# Editing a helical minibinder against the glutamate mutase sigma subunit

The starting design was an 88-residue minibinder that rested its first two helices against the sigma subunit of glutamate mutase from Carboxydothermus hydrogenoformans.

Target sequence: MKEVNLVLGVIGADVHAIGNKILEYALTNAGFKVHNLGVMVSQEEFVKAALETDAKAVLVSSLYGHGEIDCRGLKEKFIEAGLDDVLLYVGGNLVVGKQDFSEVERKFKAMGFDRVFPPGTMPEEAIKALKEDLGLM

Starting design: GRFTQEDTEANIDTILEALQLMRVFIAQINAAGMTRANFLFVKELFDDALREIARVKERSPDDPAVERLRRQAEREYREFLEDARRRQ

Nothing here was measured: every structure and every outcome was a computed prediction.

Binder helix 1 ran from the target loops bearing H16, L63, Y64 and N93 toward target M122 and P123. Helix 2 followed the target helix carrying I18, K21, I22 and Y25, where binder E44 and D48 formed salt bridges with K21. Each trial edited the working design, meaning the best variant so far, and was compared with it.

## Trial 1: A18S and Q20R

In helix 1, binder A18 lay against target I18, while Q20 had no stable partner on the target. With A18S and Q20R, predicted affinity rose, and both edits were kept. S18 stayed against I18, and R20 hydrogen-bonded to the backbone of target G120, although binder N11 lost its hold on target Y64. Arginine's reach may have helped, but neither edit was tested alone.

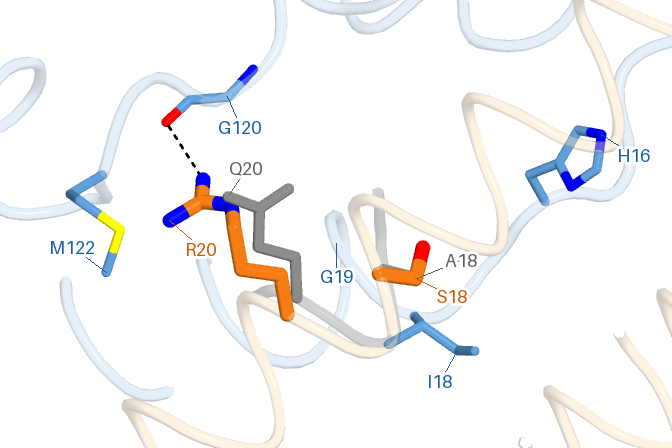
A18S and Q20R near target I18 and G120, with old side chains in gray, new ones in orange and target residues in blue. Only one of the repeated predictions is pictured each time, with dashes for its possible hydrogen bonds; the text goes by what most predictions agree on, which may be fewer bonds.

## Trial 2: A10V and R55Y

Binder A10, in helix 1, made a backbone hydrogen bond to target N93, and R55, in helix 2, leaned on target V15. The variant with A10V and R55Y was predicted to bind more tightly and became the working design. V10 nestled against target Y64, G65 and N93, while Y55 remained on V15. Valine plausibly filled space that alanine left open, though tyrosine may have shared the credit.

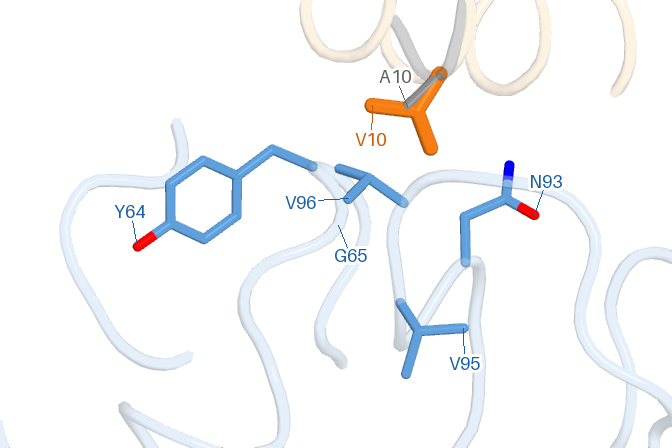
A10V among target Y64, G65, N93 and V96.

## Trial 3: A49Q

A49Q lengthened a helix 2 side chain that had only grazed target I18. It came out behind in the prediction and was dropped. Q49 made fuller contact with I18, while helix 1 contacts rearranged and binder R20 lost its bond to target G120. A polar amide may have been a poor neighbor for the hydrophobic isoleucine.

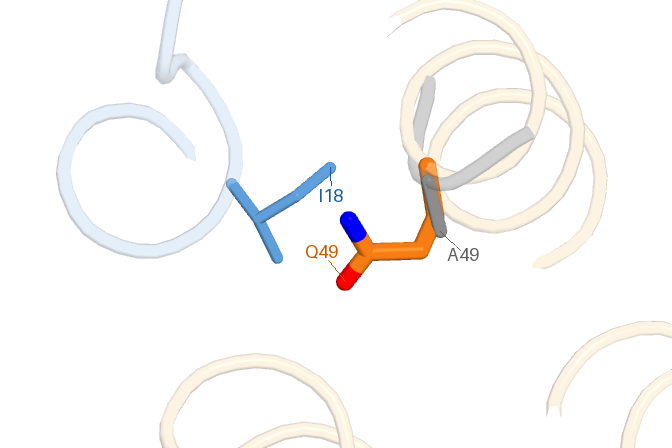
A49Q beside target I18.

## Trial 4: D7E and E17Q

On helix 1, binder D7 hydrogen-bonded to target H66, and E17 brushed target G120. D7E and E17Q left predicted affinity about the same, so the working design stood. E7 kept the bond and also lay against H66, while Q17 remained marginal. These conservative edits probably preserved what the old residues did.

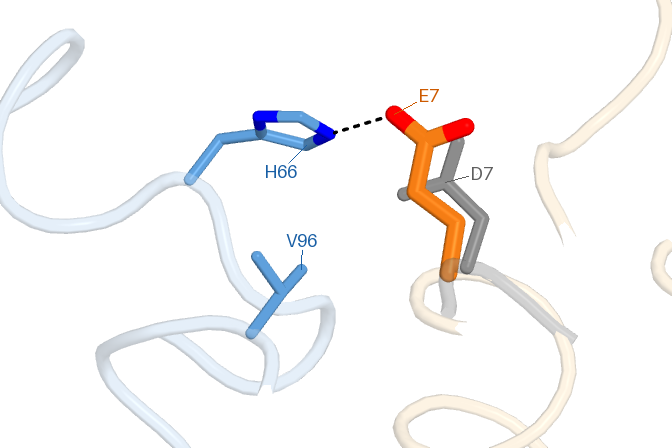
D7E with target H66 and V96.

## Trial 5: Q28N

Q28N shortened the helix 1 amide that hydrogen-bonded to target E124. The prediction hardly moved, and the edit was not kept. N28 had no lasting target contact, while binder E17 gained a bond to target N93. Either the E124 bond was worth little, or the new one offset its loss.

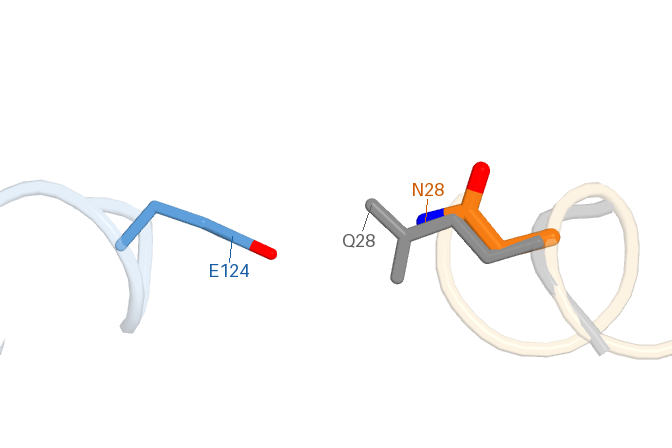
Q28N and target E124.

## Trial 6: E17N

Binder E17, at the fringe of target G120, became a shorter, neutral residue through E17N. Predicted affinity rose slightly, and the edit was carried forward. N17 skimmed target N93, P119 and G120. Binder D13 gained a hydrogen bond to N93, while R20 lost its bond to G120. Removing a nearby negative charge may have helped D13 settle.

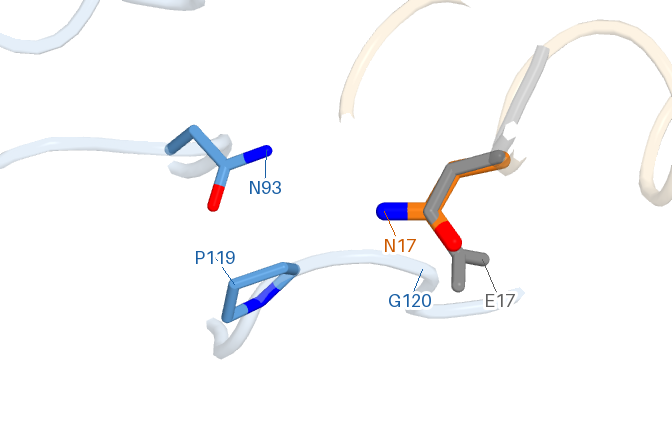
E17N near target N93, P119 and G120.

## Trial 7: E6I

Early in helix 1, binder E6 rested on target V96. The E6I variant was predicted to bind more weakly and was set aside. I6 still met V96, but binder D7 and D13 lost their hydrogen bonds to target H66 and N93. Bonds gained elsewhere apparently did not make up for that disturbance.

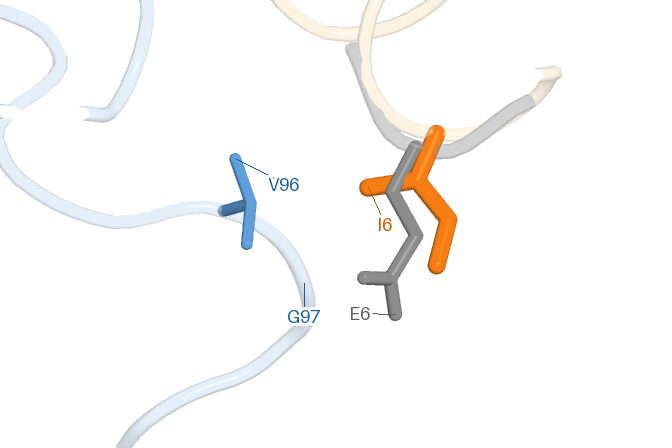
E6I next to target V96 and G97.

## Trial 8: D48Y

D48Y put an aromatic ring in place of the helix 2 acid that touched target I18 and paired with target K21. Predicted affinity fell, so D48 stayed. Y48 spread over target A17, I18 and K21, but its position no longer offered a salt bridge, and the bridge from binder E44 vanished too. The lysine seemed to need a countercharge more than extra covering.

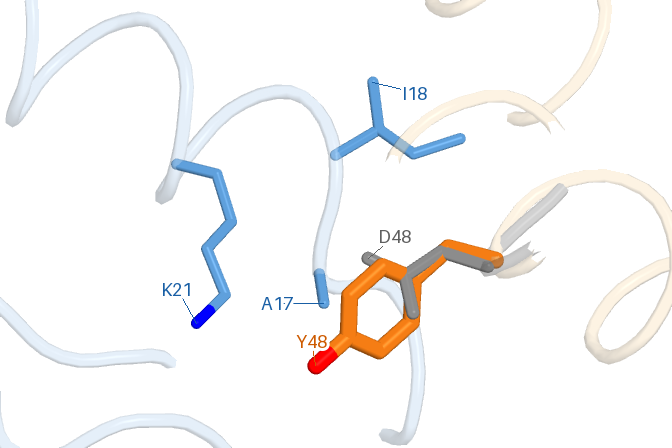
D48Y with target A17, I18 and K21.

## Trial 9: D13E and I29L

In helix 1, binder D13 hydrogen-bonded to target N93, and I29 only just reached target Y25. D13E with I29L came out about level in the prediction, and neither was adopted. E13 kept the bond, and L29 sat more fully on Y25. Binder R51 also came near the like charge of target K21, perhaps cancelling a small gain.

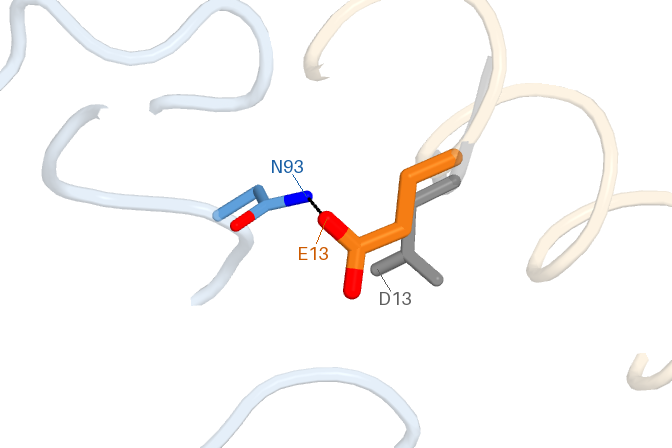
D13E beside target N93.

## Trial 10: N11G and E44Y

Binder N11 now touched and hydrogen-bonded to target H16, while E44 lay along target K21 in a salt bridge. N11G and E44Y together lowered predicted affinity and were discarded. Neither new residue held a steady contact, and binder I15 and E52 also lost interactions with H16. The missing charge pair, the looser surroundings of H16 and glycine's low helix propensity could each have contributed.

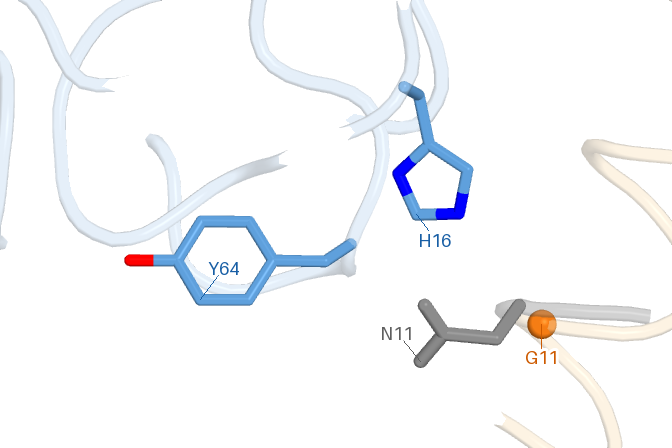
N11G near target H16 and Y64.

## Trial 11: V10I and F41Y

V10I enlarged the binder residue lodged among target Y64, N93 and V96, and F41Y added a hydroxyl to the helix 2 ring over target K21 and Y25. The pair came out behind in the prediction and was not retained. I10 additionally reached target G65, and Y41 bonded to the K21 backbone, while binder E6 left V96. The contacts did not readily explain the decline.

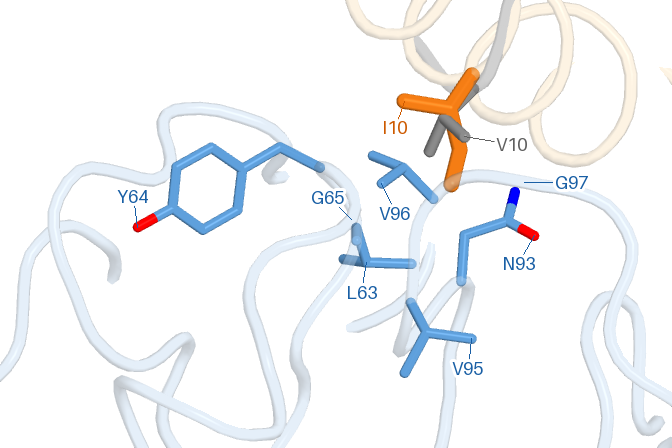
V10I among target Y64, G65, N93 and V96.

## Trial 12: N11R and N38E

Binder N11 and N38 lay against and hydrogen-bonded to target H16 and Y25, respectively. With N11R and N38E, the binder was predicted to bind more weakly, and both asparagines stayed. E38 preserved the Y25 contacts, but R11 left H16 for target Y64. Binder I15 also lost H16, and D7 lost its bond to target H66. That pattern suggested trouble at position 11, although the new charge at 38 could not be cleared.

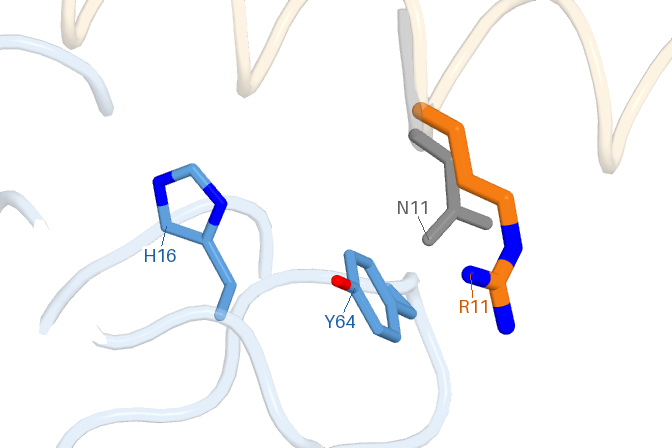
N11R with target H16 and Y64.

## Trial 13: N38I and E44D

On helix 2, N38I replaced the hydrogen-bond partner of target Y25, and E44D shortened an acid paired with target K21. Predicted affinity was essentially unchanged, and the working design stood. I38 made only glancing contact with Y25, D44 maintained the salt bridge, and binder D13 gained one with target K98. Charge at position 44 appeared to matter more than length.

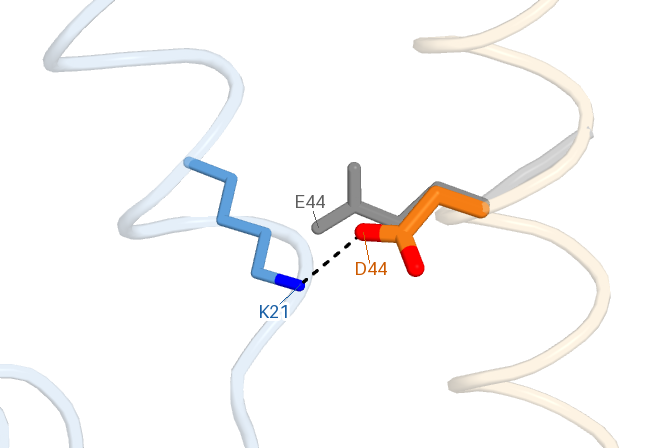
E44D beside target K21.

## Trial 14: F41W

Binder F41 covered target K21 and Y25 before F41W enlarged its ring. The prediction was roughly a tie, so phenylalanine remained. W41 kept Y25 but traded K21 for target I22, while binder F25 reached target A26 and P123. The site seemed to accommodate a larger aromatic without rewarding it.

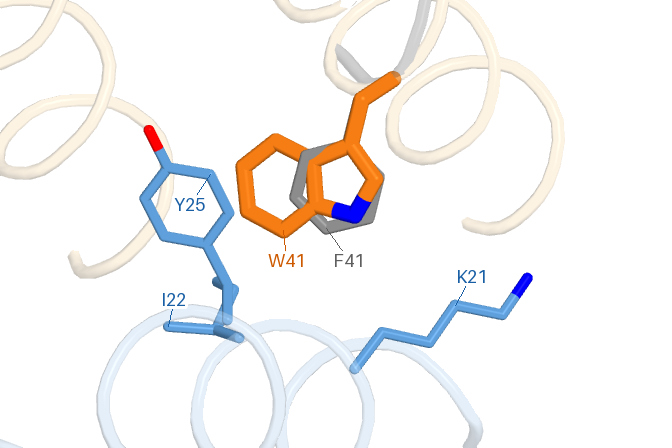
F41W with target K21, I22 and Y25.

## Trial 15: D7E and A73V

D7E again lengthened the binder's partner for target H66, this time alongside A73V in helix 3, where alanine had no regular target contact. Predicted affinity held about steady, and neither edit was kept. E7 bonded to and rested against H66, while V73 stayed out of the interface. As in trial 4, either acid appeared to serve at position 7.

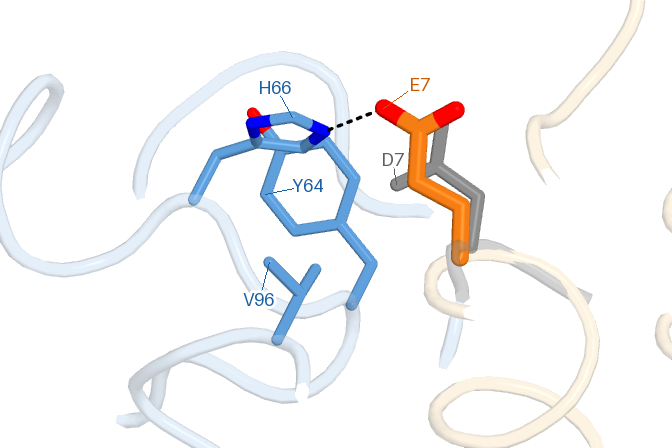
D7E near target Y64, H66 and V96.

## Trial 16: T14Y and S18W

T14Y and S18W placed aromatics in the middle of helix 1. Binder T14 had fitted against target H16 and L63, hydrogen-bonding to the L63 backbone and to N93, while S18 had touched target I18. Predicted affinity fell sharply, and the pair was rejected. Y14 still touched L63 but lost H16 and the hydrogen bonds. W18 lay across target I18, G19 and I22, while binder D7 and V10 parted from target H66 and Y64. One or both rings probably pushed the helix out of its seat.

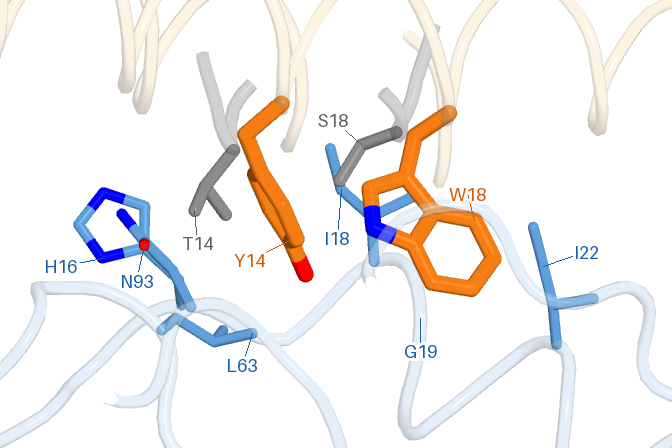
T14Y and S18W among target H16, I18, I22, L63 and N93.

## Trial 17: D13G

D13G removed the helix 1 side chain that hydrogen-bonded to target N93. This variant came out behind in the prediction, and D13 was retained. G13 scarcely reached N93, although binder V10 gained a backbone bond to it. The lost side-chain bond, a more flexible helix, or both could have been responsible.

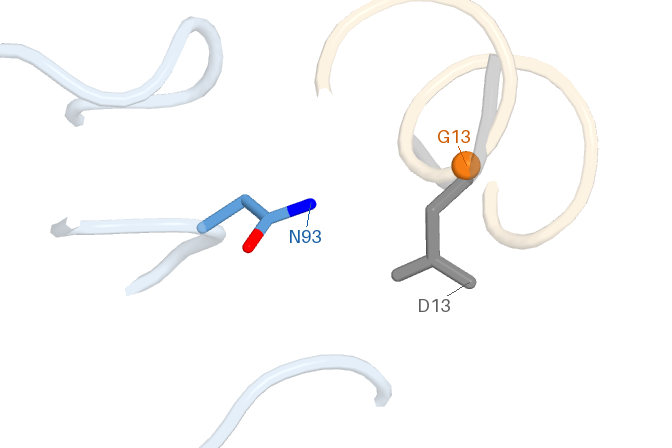
D13G beside target N93.

## The design with A10V, E17N, A18S, Q20R and R55Y

The best variant was the working design from trial 6, which included the edits of trials 1 and 2. It was predicted to bind far more tightly than the start, and its interface was modelled with confidence.

Final design: GRFTQEDTEVNIDTILNSLRLMRVFIAQINAAGMTRANFLFVKELFDDALREIAYVKERSPDDPAVERLRRQAEREYREFLEDARRRQ

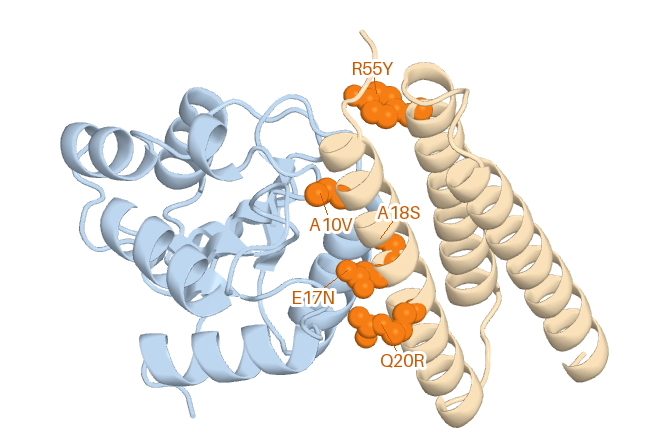
The whole final complex, with the target in pale blue, the binder in pale orange and side chains that differ from the start as orange spheres.

## What this target wanted from a binder

Along binder helix 1, the predictions favored compact side chains: valine at 10 against target Y64, N93 and V96, threonine at 14 bonding to L63 and N93, and a small residue at 18 facing I18. Around these, they favored polar partners, with an acid at 7 for target H66, asparagine at 11 for H16 and an acid at 13 for N93. Asparagine at 17 gave a slight edge. Binder R20 and Y55 arrived in favorable pairs, so their separate worth remained unknown.

Binder L21, M22, V24, F25 and L45 formed a hydrophobic face over target I18, I22, Y25, M122 and P123, though none was varied. On helix 2, the predictions favored acids at 44 and 48 around target K21, and accepted phenylalanine or tryptophan at 41 beside target Y25.

The single edits they disfavored were isoleucine at 6, glycine at 13, tyrosine at 48 and glutamine at 49. Both pairs that replaced binder N11 also fell behind, as did V10I with F41Y. Above all, the predictions argued against placing bulky aromatics at 14 and 18 together, where small side chains appeared to let the helix sit close and keep its hydrogen bonds.